# Fitting a nanobody to a head decoration protein

An aspartate sits in a loop of the head decoration protein from Gammaproteobacteria, and the starting nanobody gathers a lysine, an arginine and a glutamate around it. The site extends from there to a stretch near the target's N-terminus.

Target sequence: MSLKVQVPNAGHYIKMEAGSISRDKVTFSGGVFMPGEVYAVVASKAVKLDFAASSGAELAKGIAYAYVDASAADAEGVATTRLTEVNLNGLTLPDGYTAPNLASAVAELAKSHIVVRGV

Starting nanobody: QVQLQESGGGLVQPGGSLRLSCAASGFTFEYSKLSWVRQAPGEGREWVSTINSGGGATYYADSVEGRFTIARDNVKNTLYLLMDSLKSDDTAVYYCARGEGFFSIDGLKYWGQGTQVTVSS

Predicted complex (target, then binder):
Amino acid sequence: MSLKVQVPNAGHYIKMEAGSISRDKVTFSGGVFMPGEVYAVVASKAVKLDFAASSGAELAKGIAYAYVDASAADAEGVATTRLTEVNLNGLTLPDGYTAPNLASAVAELAKSHIVVRGV
Amino acid sequence: QVQLQESGGGLVQPGGSLRLSCAASGFTFEYSKLSWVRQAPGEGREWVSTINSGGGATYYADSVEGRFTIARDNVKNTLYLLMDSLKSDDTAVYYCARGEGFFSIDGLKYWGQGTQVTVSS
């Protein structure tokens, strides 16, 4: 794979995790996902988080562990899906999110025991 | 009204260093994705670097990686580009921009007026 940009290292956002059970392989769809990008789930696929949606794409569900290019076709990638302590400063959320959007994302991630620090 | 104001450009010799600043107002700076973009004479705009809202994730074009550092100060609402080891190819107008501009400029909605950087012996 030819990557024309330099991105953060995989897992840079992780403070601590339950090593053998915190990550899953997931199917990404509908764009390019960066390490530390918070995603939503629609139809069992990781999709771009969109706080203005009503499809389920407004609900934060996991964090892309490494770069995944799902722009031309669905692509498999690794994600933080549970039992992880993460730094807010390393997470990527949609540009211009609001304080309620952040509170919602933190609450959704906490349901899977993904604890966001620095809030 | 969103405002982005670049400064810190100038004339520098090859191998020199500059620090660019972008003062921001009219939006919640700490929730924004910010980028530097440059335009050399007679060329299209080229994405240079992006930083996430918290500052912990930084991204660089291959042409500047290792030489340029993007940083932000969410207390002072200021974006920076620290440029080291400057080359003549770095001569351009440098723009501060806000939006979803990964790998391209198409998602960048708000732009400053630019600051000129000239690398010449």

All structures and effects here come from computation, not from experiment. Residues are numbered sequentially along each chain, without an antibody numbering scheme. Each mutant edits the best nanobody so far, called the template, and replaces it only if predicted affinity rises.

## 1. Y31→H

Problem: In CDR1, Y31 lies against target Y97, T98 and A99, with a backbone hydrogen bond to G96. What does Y31→H do?

Solution: Predicted affinity rises, and H31 joins the template. It keeps the G96 bond and Y97 packing and adds a hydrogen bond to target Y97's backbone. That may outweigh the lost contacts, including binder S53's bond to Y97.

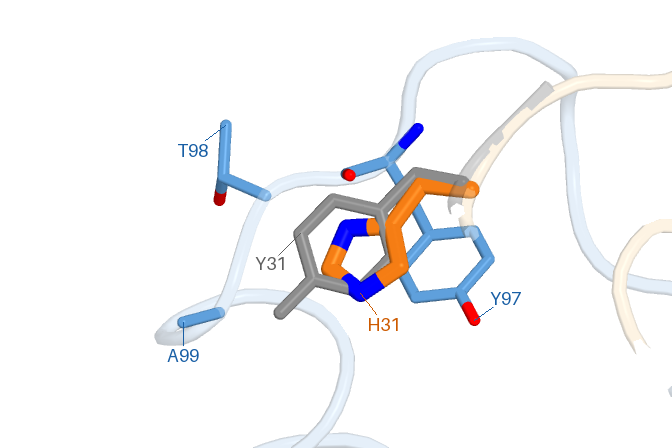
Y31→H beside target Y97, T98 and A99, with the old side chain gray, the new one orange and the target blue. In every panel, a dashed line is a polar contact in that particular model; the discussion ignores those that don't recur across predictions.

## 2. G56→V

Problem: G56 in CDR2 shares a backbone hydrogen bond with target N89. How does G56→V fare?

Solution: The edit raises predicted affinity and is kept. Valine gives up the bond but rests against target N89 and G90, probably burying surface that glycine leaves open.

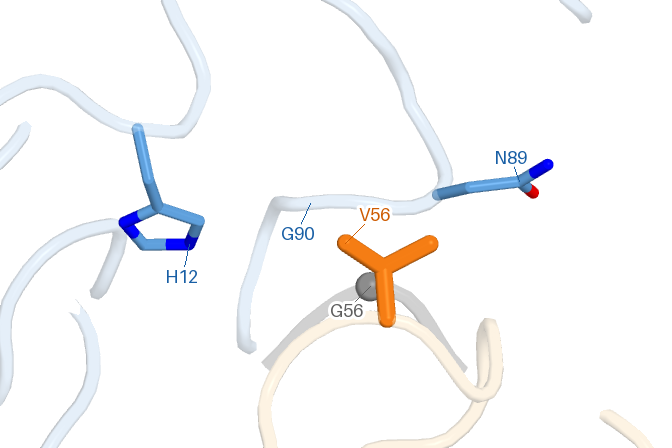
G56→V near target H12, N89 and G90.

## 3. Y59→L and F102→Y

Problem: Y59 in CDR2 touches target V7, P8 and M34, and F102 in CDR3 also meets M34. What follows from Y59→L with F102→Y?

Solution: Predicted affinity rises, so both carry forward. L59 contacts target V5, P8 and M34, while Y102 stays on M34. Leucine may fit this nonpolar patch better, but neither edit can be credited alone.

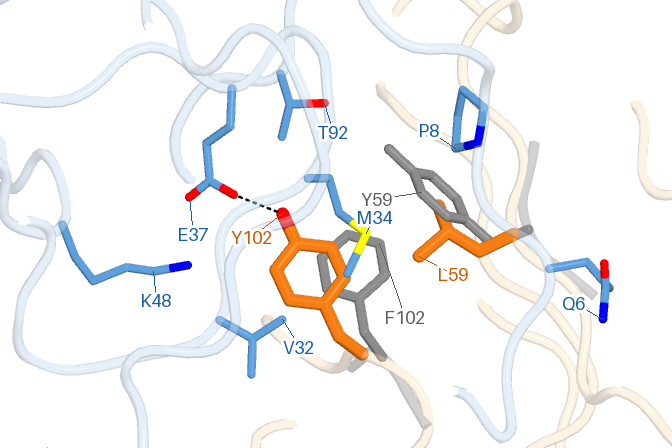
Y59→L and F102→Y among target residues including P8, V32 and M34.

## 4. L34→M

Problem: L34 in CDR1 has no lasting contact with the target. Does L34→M matter?

Solution: Predicted affinity falls sharply. The methionine makes no stable contact either, while binder K33 stops packing against target D95 and binder A57 meets target P8. This position usually faces the nanobody's core, so the edit may shift CDR1.

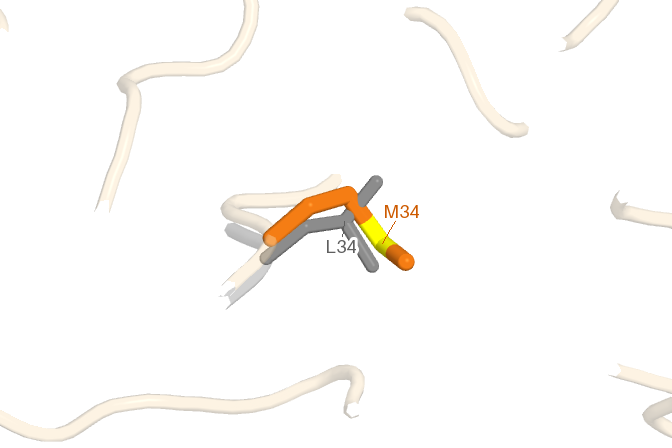
L34→M, with no target residue near enough to draw.

## 5. S32→R and G99→E

Problem: S32 in CDR1 grazes target D95 and G96, and G99 in CDR3 grazes D95. What about S32→R plus G99→E?

Solution: There is a large fall in predicted affinity, and no reliable pose emerges. Either long, charged side chain could crowd the target's loop.

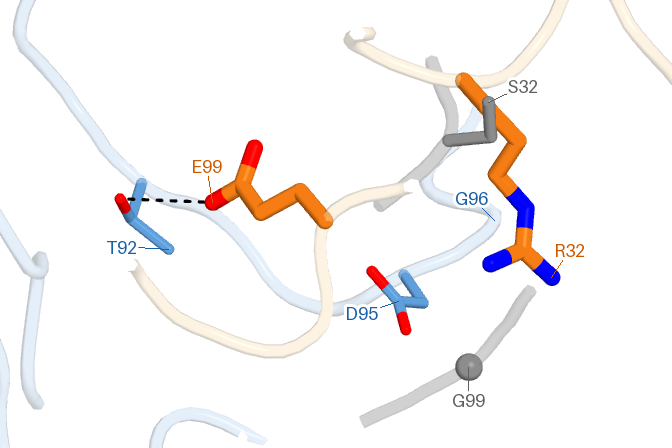
S32→R and G99→E near target T92, D95 and G96.

## 6. G54→I

Problem: G54 in CDR2 only brushes target N89. What happens with G54→I?

Solution: Predicted affinity falls steeply. The mutant cannot be placed with confidence, perhaps because this turn needs glycine's small size or backbone freedom.

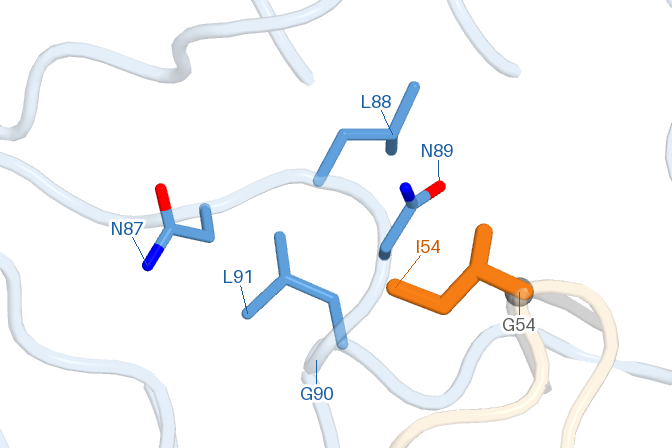
G54→I laid onto the template's pose, beside target residues N87 through L91.

## 7. K33→I and Y102→F

Problem: K33 in CDR1 lies along target P94 and D95 and bonds to D95 through its backbone, while Y102 touches target M34. How do K33→I and Y102→F perform together?

Solution: The pair lowers predicted affinity. F102 still touches M34, and I33 holds D95 but loses P94. Lysine's reach and its positive charge near the aspartate may both be missed, though this mutant cannot separate the edits.

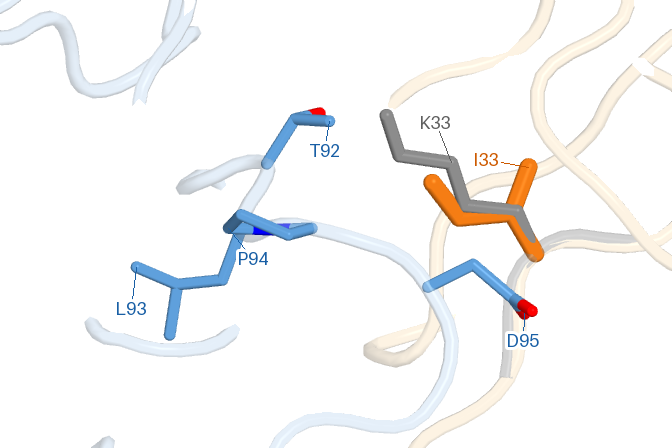
K33→I beside target T92, L93, P94 and D95.

## 8. H31→Y and E100→Q

Problem: H31 bonds to the backbone of target G96 and Y97, and E100 in CDR3 to that of D95. Where do H31→Y and E100→Q lead?

Solution: Predicted affinity falls. Y31 recovers its original contacts, as does binder S53, while Q100 adds target P94 and Y102 adds target V32 and E37. Losing histidine's bond to Y97 is a plausible cost, consistent with mutant 1, but glutamine's share is unknown.

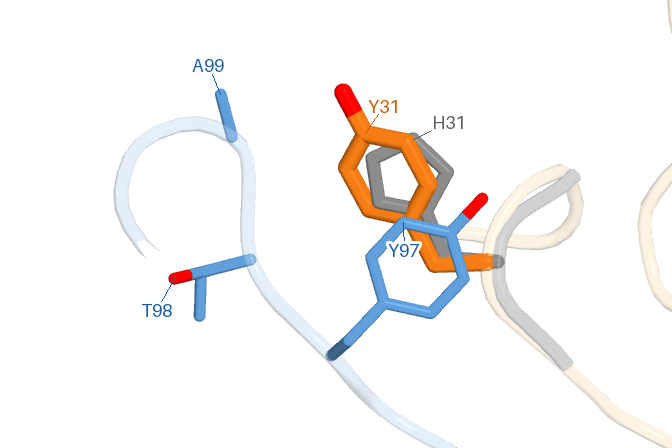
H31→Y beside target Y97, T98 and A99.

## 9. G54→V and Y102→F

Problem: Binder G54 skims target N89, and binder Y102 rests on target M34. What is the effect of G54→V with Y102→F?

Solution: Predicted affinity falls a long way, leaving no dependable pose. Mutant 6 makes the branched residue at position 54 the likelier cause.

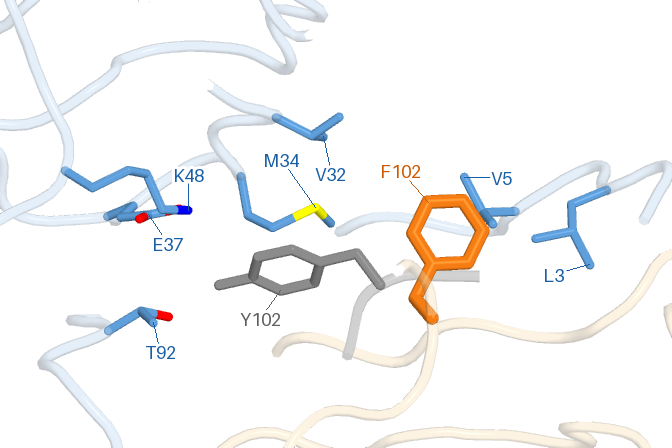
Y102→F among target residues including V32, M34 and E37.

## 10. K33→I

Problem: Binder K33 contacts target P94 and D95. What does K33→I do alone?

Solution: It sharply lowers predicted affinity. Isoleucine again keeps D95 and loses P94, supporting a role for lysine's length or charge. The fall is milder alongside Y102→F in mutant 7, which the contacts do not explain.

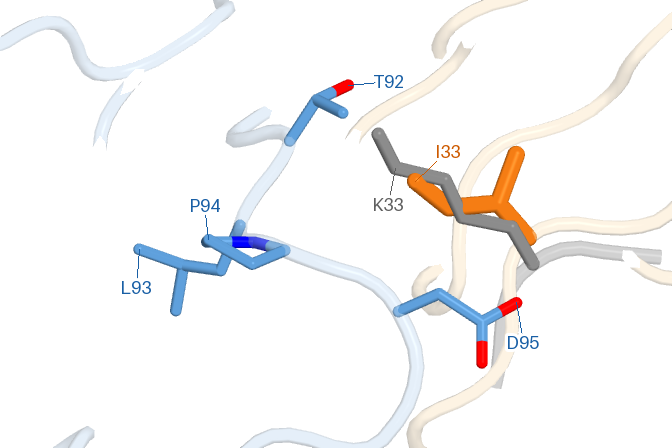
K33→I against target residues T92 through D95.

## 11. R98→Y and G99→N

Problem: In CDR3, R98 forms a salt bridge with target D95, which G99 lightly touches. What comes of R98→Y and G99→N?

Solution: Predicted affinity falls heavily, and the pose becomes uncertain. Tyrosine cannot replace the charge pairing, a likely cause, though asparagine may also distort the loop.

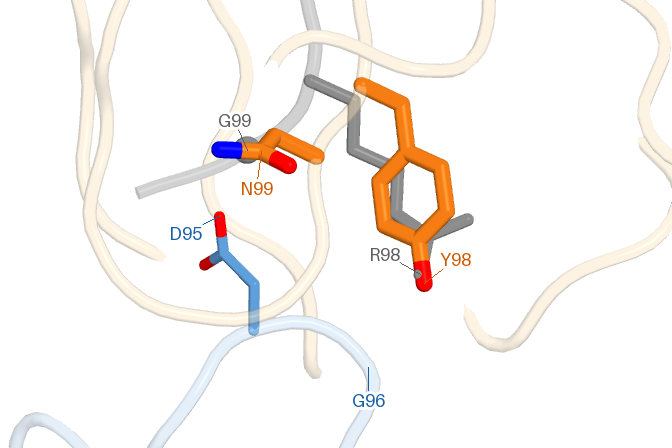
R98→Y and G99→N near target D95 and G96.

## 12. N52→T

Problem: N52 in CDR2 hydrogen-bonds to the backbone of target N89 and L91. How does N52→T compare?

Solution: A steep fall in predicted affinity follows. Threonine touches target T92 but makes neither bond, probably because it is shorter and lacks the amide. Binder D62 also loses its backbone bond to target K4.

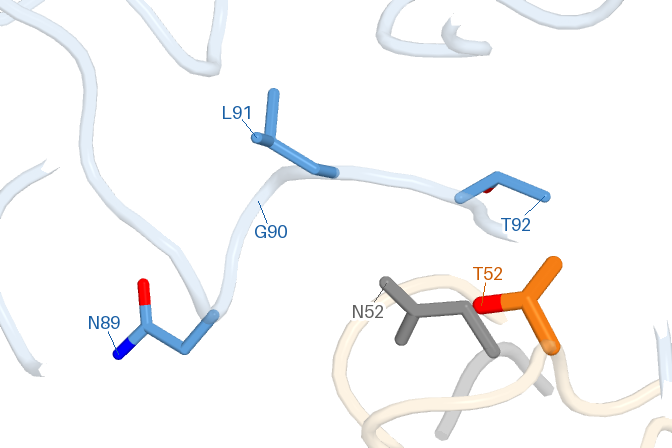
N52→T beside target N89, G90, L91 and T92.

## 13. G54→V

Problem: Binder G54 sits just within reach of target N89. What does G54→V do by itself?

Solution: Predicted affinity falls sharply, again without a trustworthy pose. Valine alone is therefore enough to account for mutant 9. Like isoleucine, it presumably crowds or strains the turn.

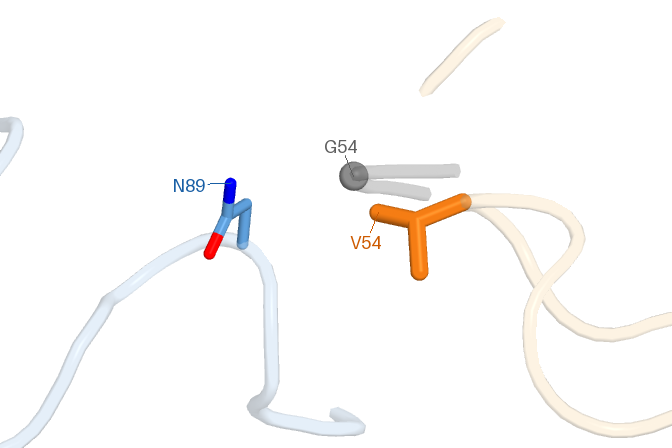
G54→V next to target N89.

## 14. S53→D and G55→V

Problem: In CDR2, S53 brushes target Y97 and G55 brushes target N89. What changes with S53→D and G55→V?

Solution: Predicted affinity falls far below the template's. D53 bonds to target T92 and L93, and binder K33 and V56 gain contacts. However, binder N52 loses its bonds and W47 leaves target V5, suggesting a costly shift in the pose.

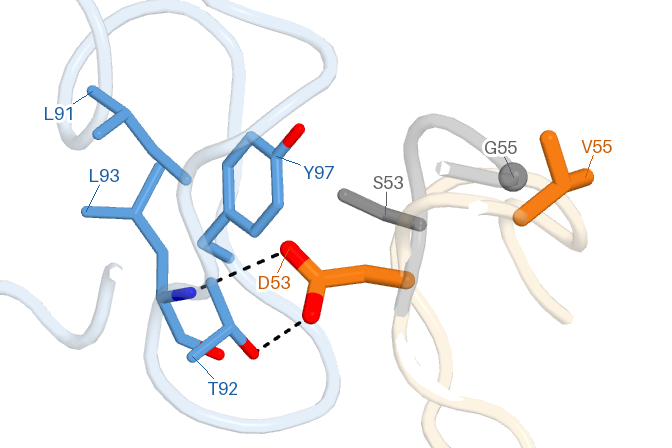
S53→D and G55→V near target L91, T92, L93 and Y97.

## 15. T58→S

Problem: T58 in CDR2 makes glancing contact with target Q6, V7 and P8. Does T58→S make a difference?

Solution: Predicted affinity falls. Serine keeps those light contacts and grazes target M34, while binder L59 gains target V7. These changes offer no clear explanation.

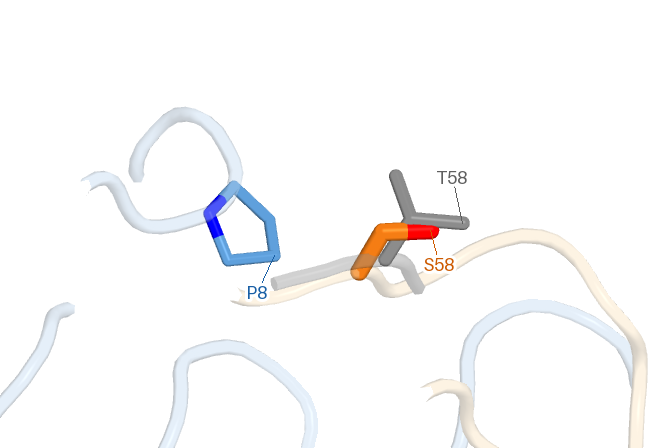
T58→S beside target P8.

## 16. N52→K

Problem: The amide of binder N52 holds the target backbone at N89 and L91. What does N52→K bring?

Solution: It brings a large fall in predicted affinity, with no convincing pose. Since shorter threonine and longer lysine both lose, asparagine's geometry probably matters.

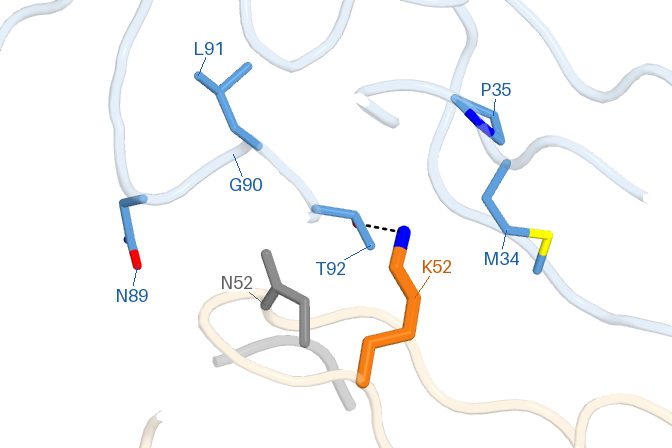
N52→K among target residues including N89, L91 and T92.

## What this target wants

The best design is mutant 3, carrying Y31→H, G56→V, Y59→L and F102→Y. Its modelled interface is confident, and its predicted affinity is far above the starting nanobody's.

Final nanobody: QVQLQESGGGLVQPGGSLRLSCAASGFTFEHSKLSWVRQAPGEGREWVSTINSGGVATLYADSVEGRFTIARDNVKNTLYLLMDSLKSDDTAVYYCARGEGYFSIDGLKYWGQGTQVTVSS

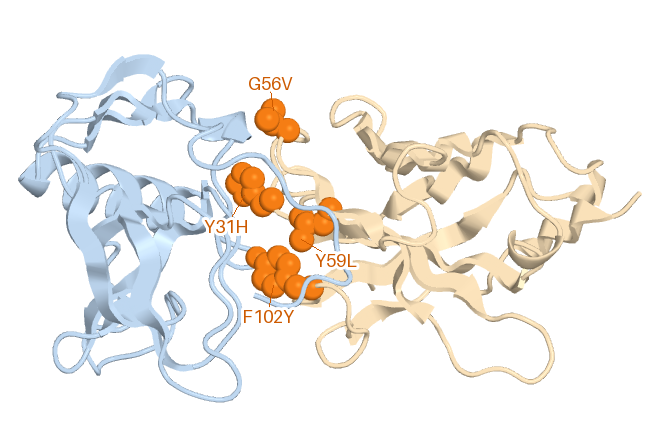
The final complex, with the target pale blue, the binder pale orange and side chains that differ from the start as orange spheres.

Around target D95, the predictions favor long, positive side chains at binder K33 and R98, with E100 alongside. They also favor polar groups that bond to the target's backbone: histidine at binder position 31 and asparagine at 52. A compact valine at 56 covers target N89 and G90.

The target's nonpolar V5, P8, V32 and M34 are met by aliphatic and aromatic side chains at binder W47, L59, Y102 and F103. Framework Y60 and D62 add backbone bonds to target Q6 and K4, though no mutant tests them.

The predictions disfavor branched side chains at binder G54, bulky paired edits involving G99, and even the conservative L34→M and T58→S. They also suggest avoiding new contacts that come at the expense of hydrogen bonds from H31 or N52.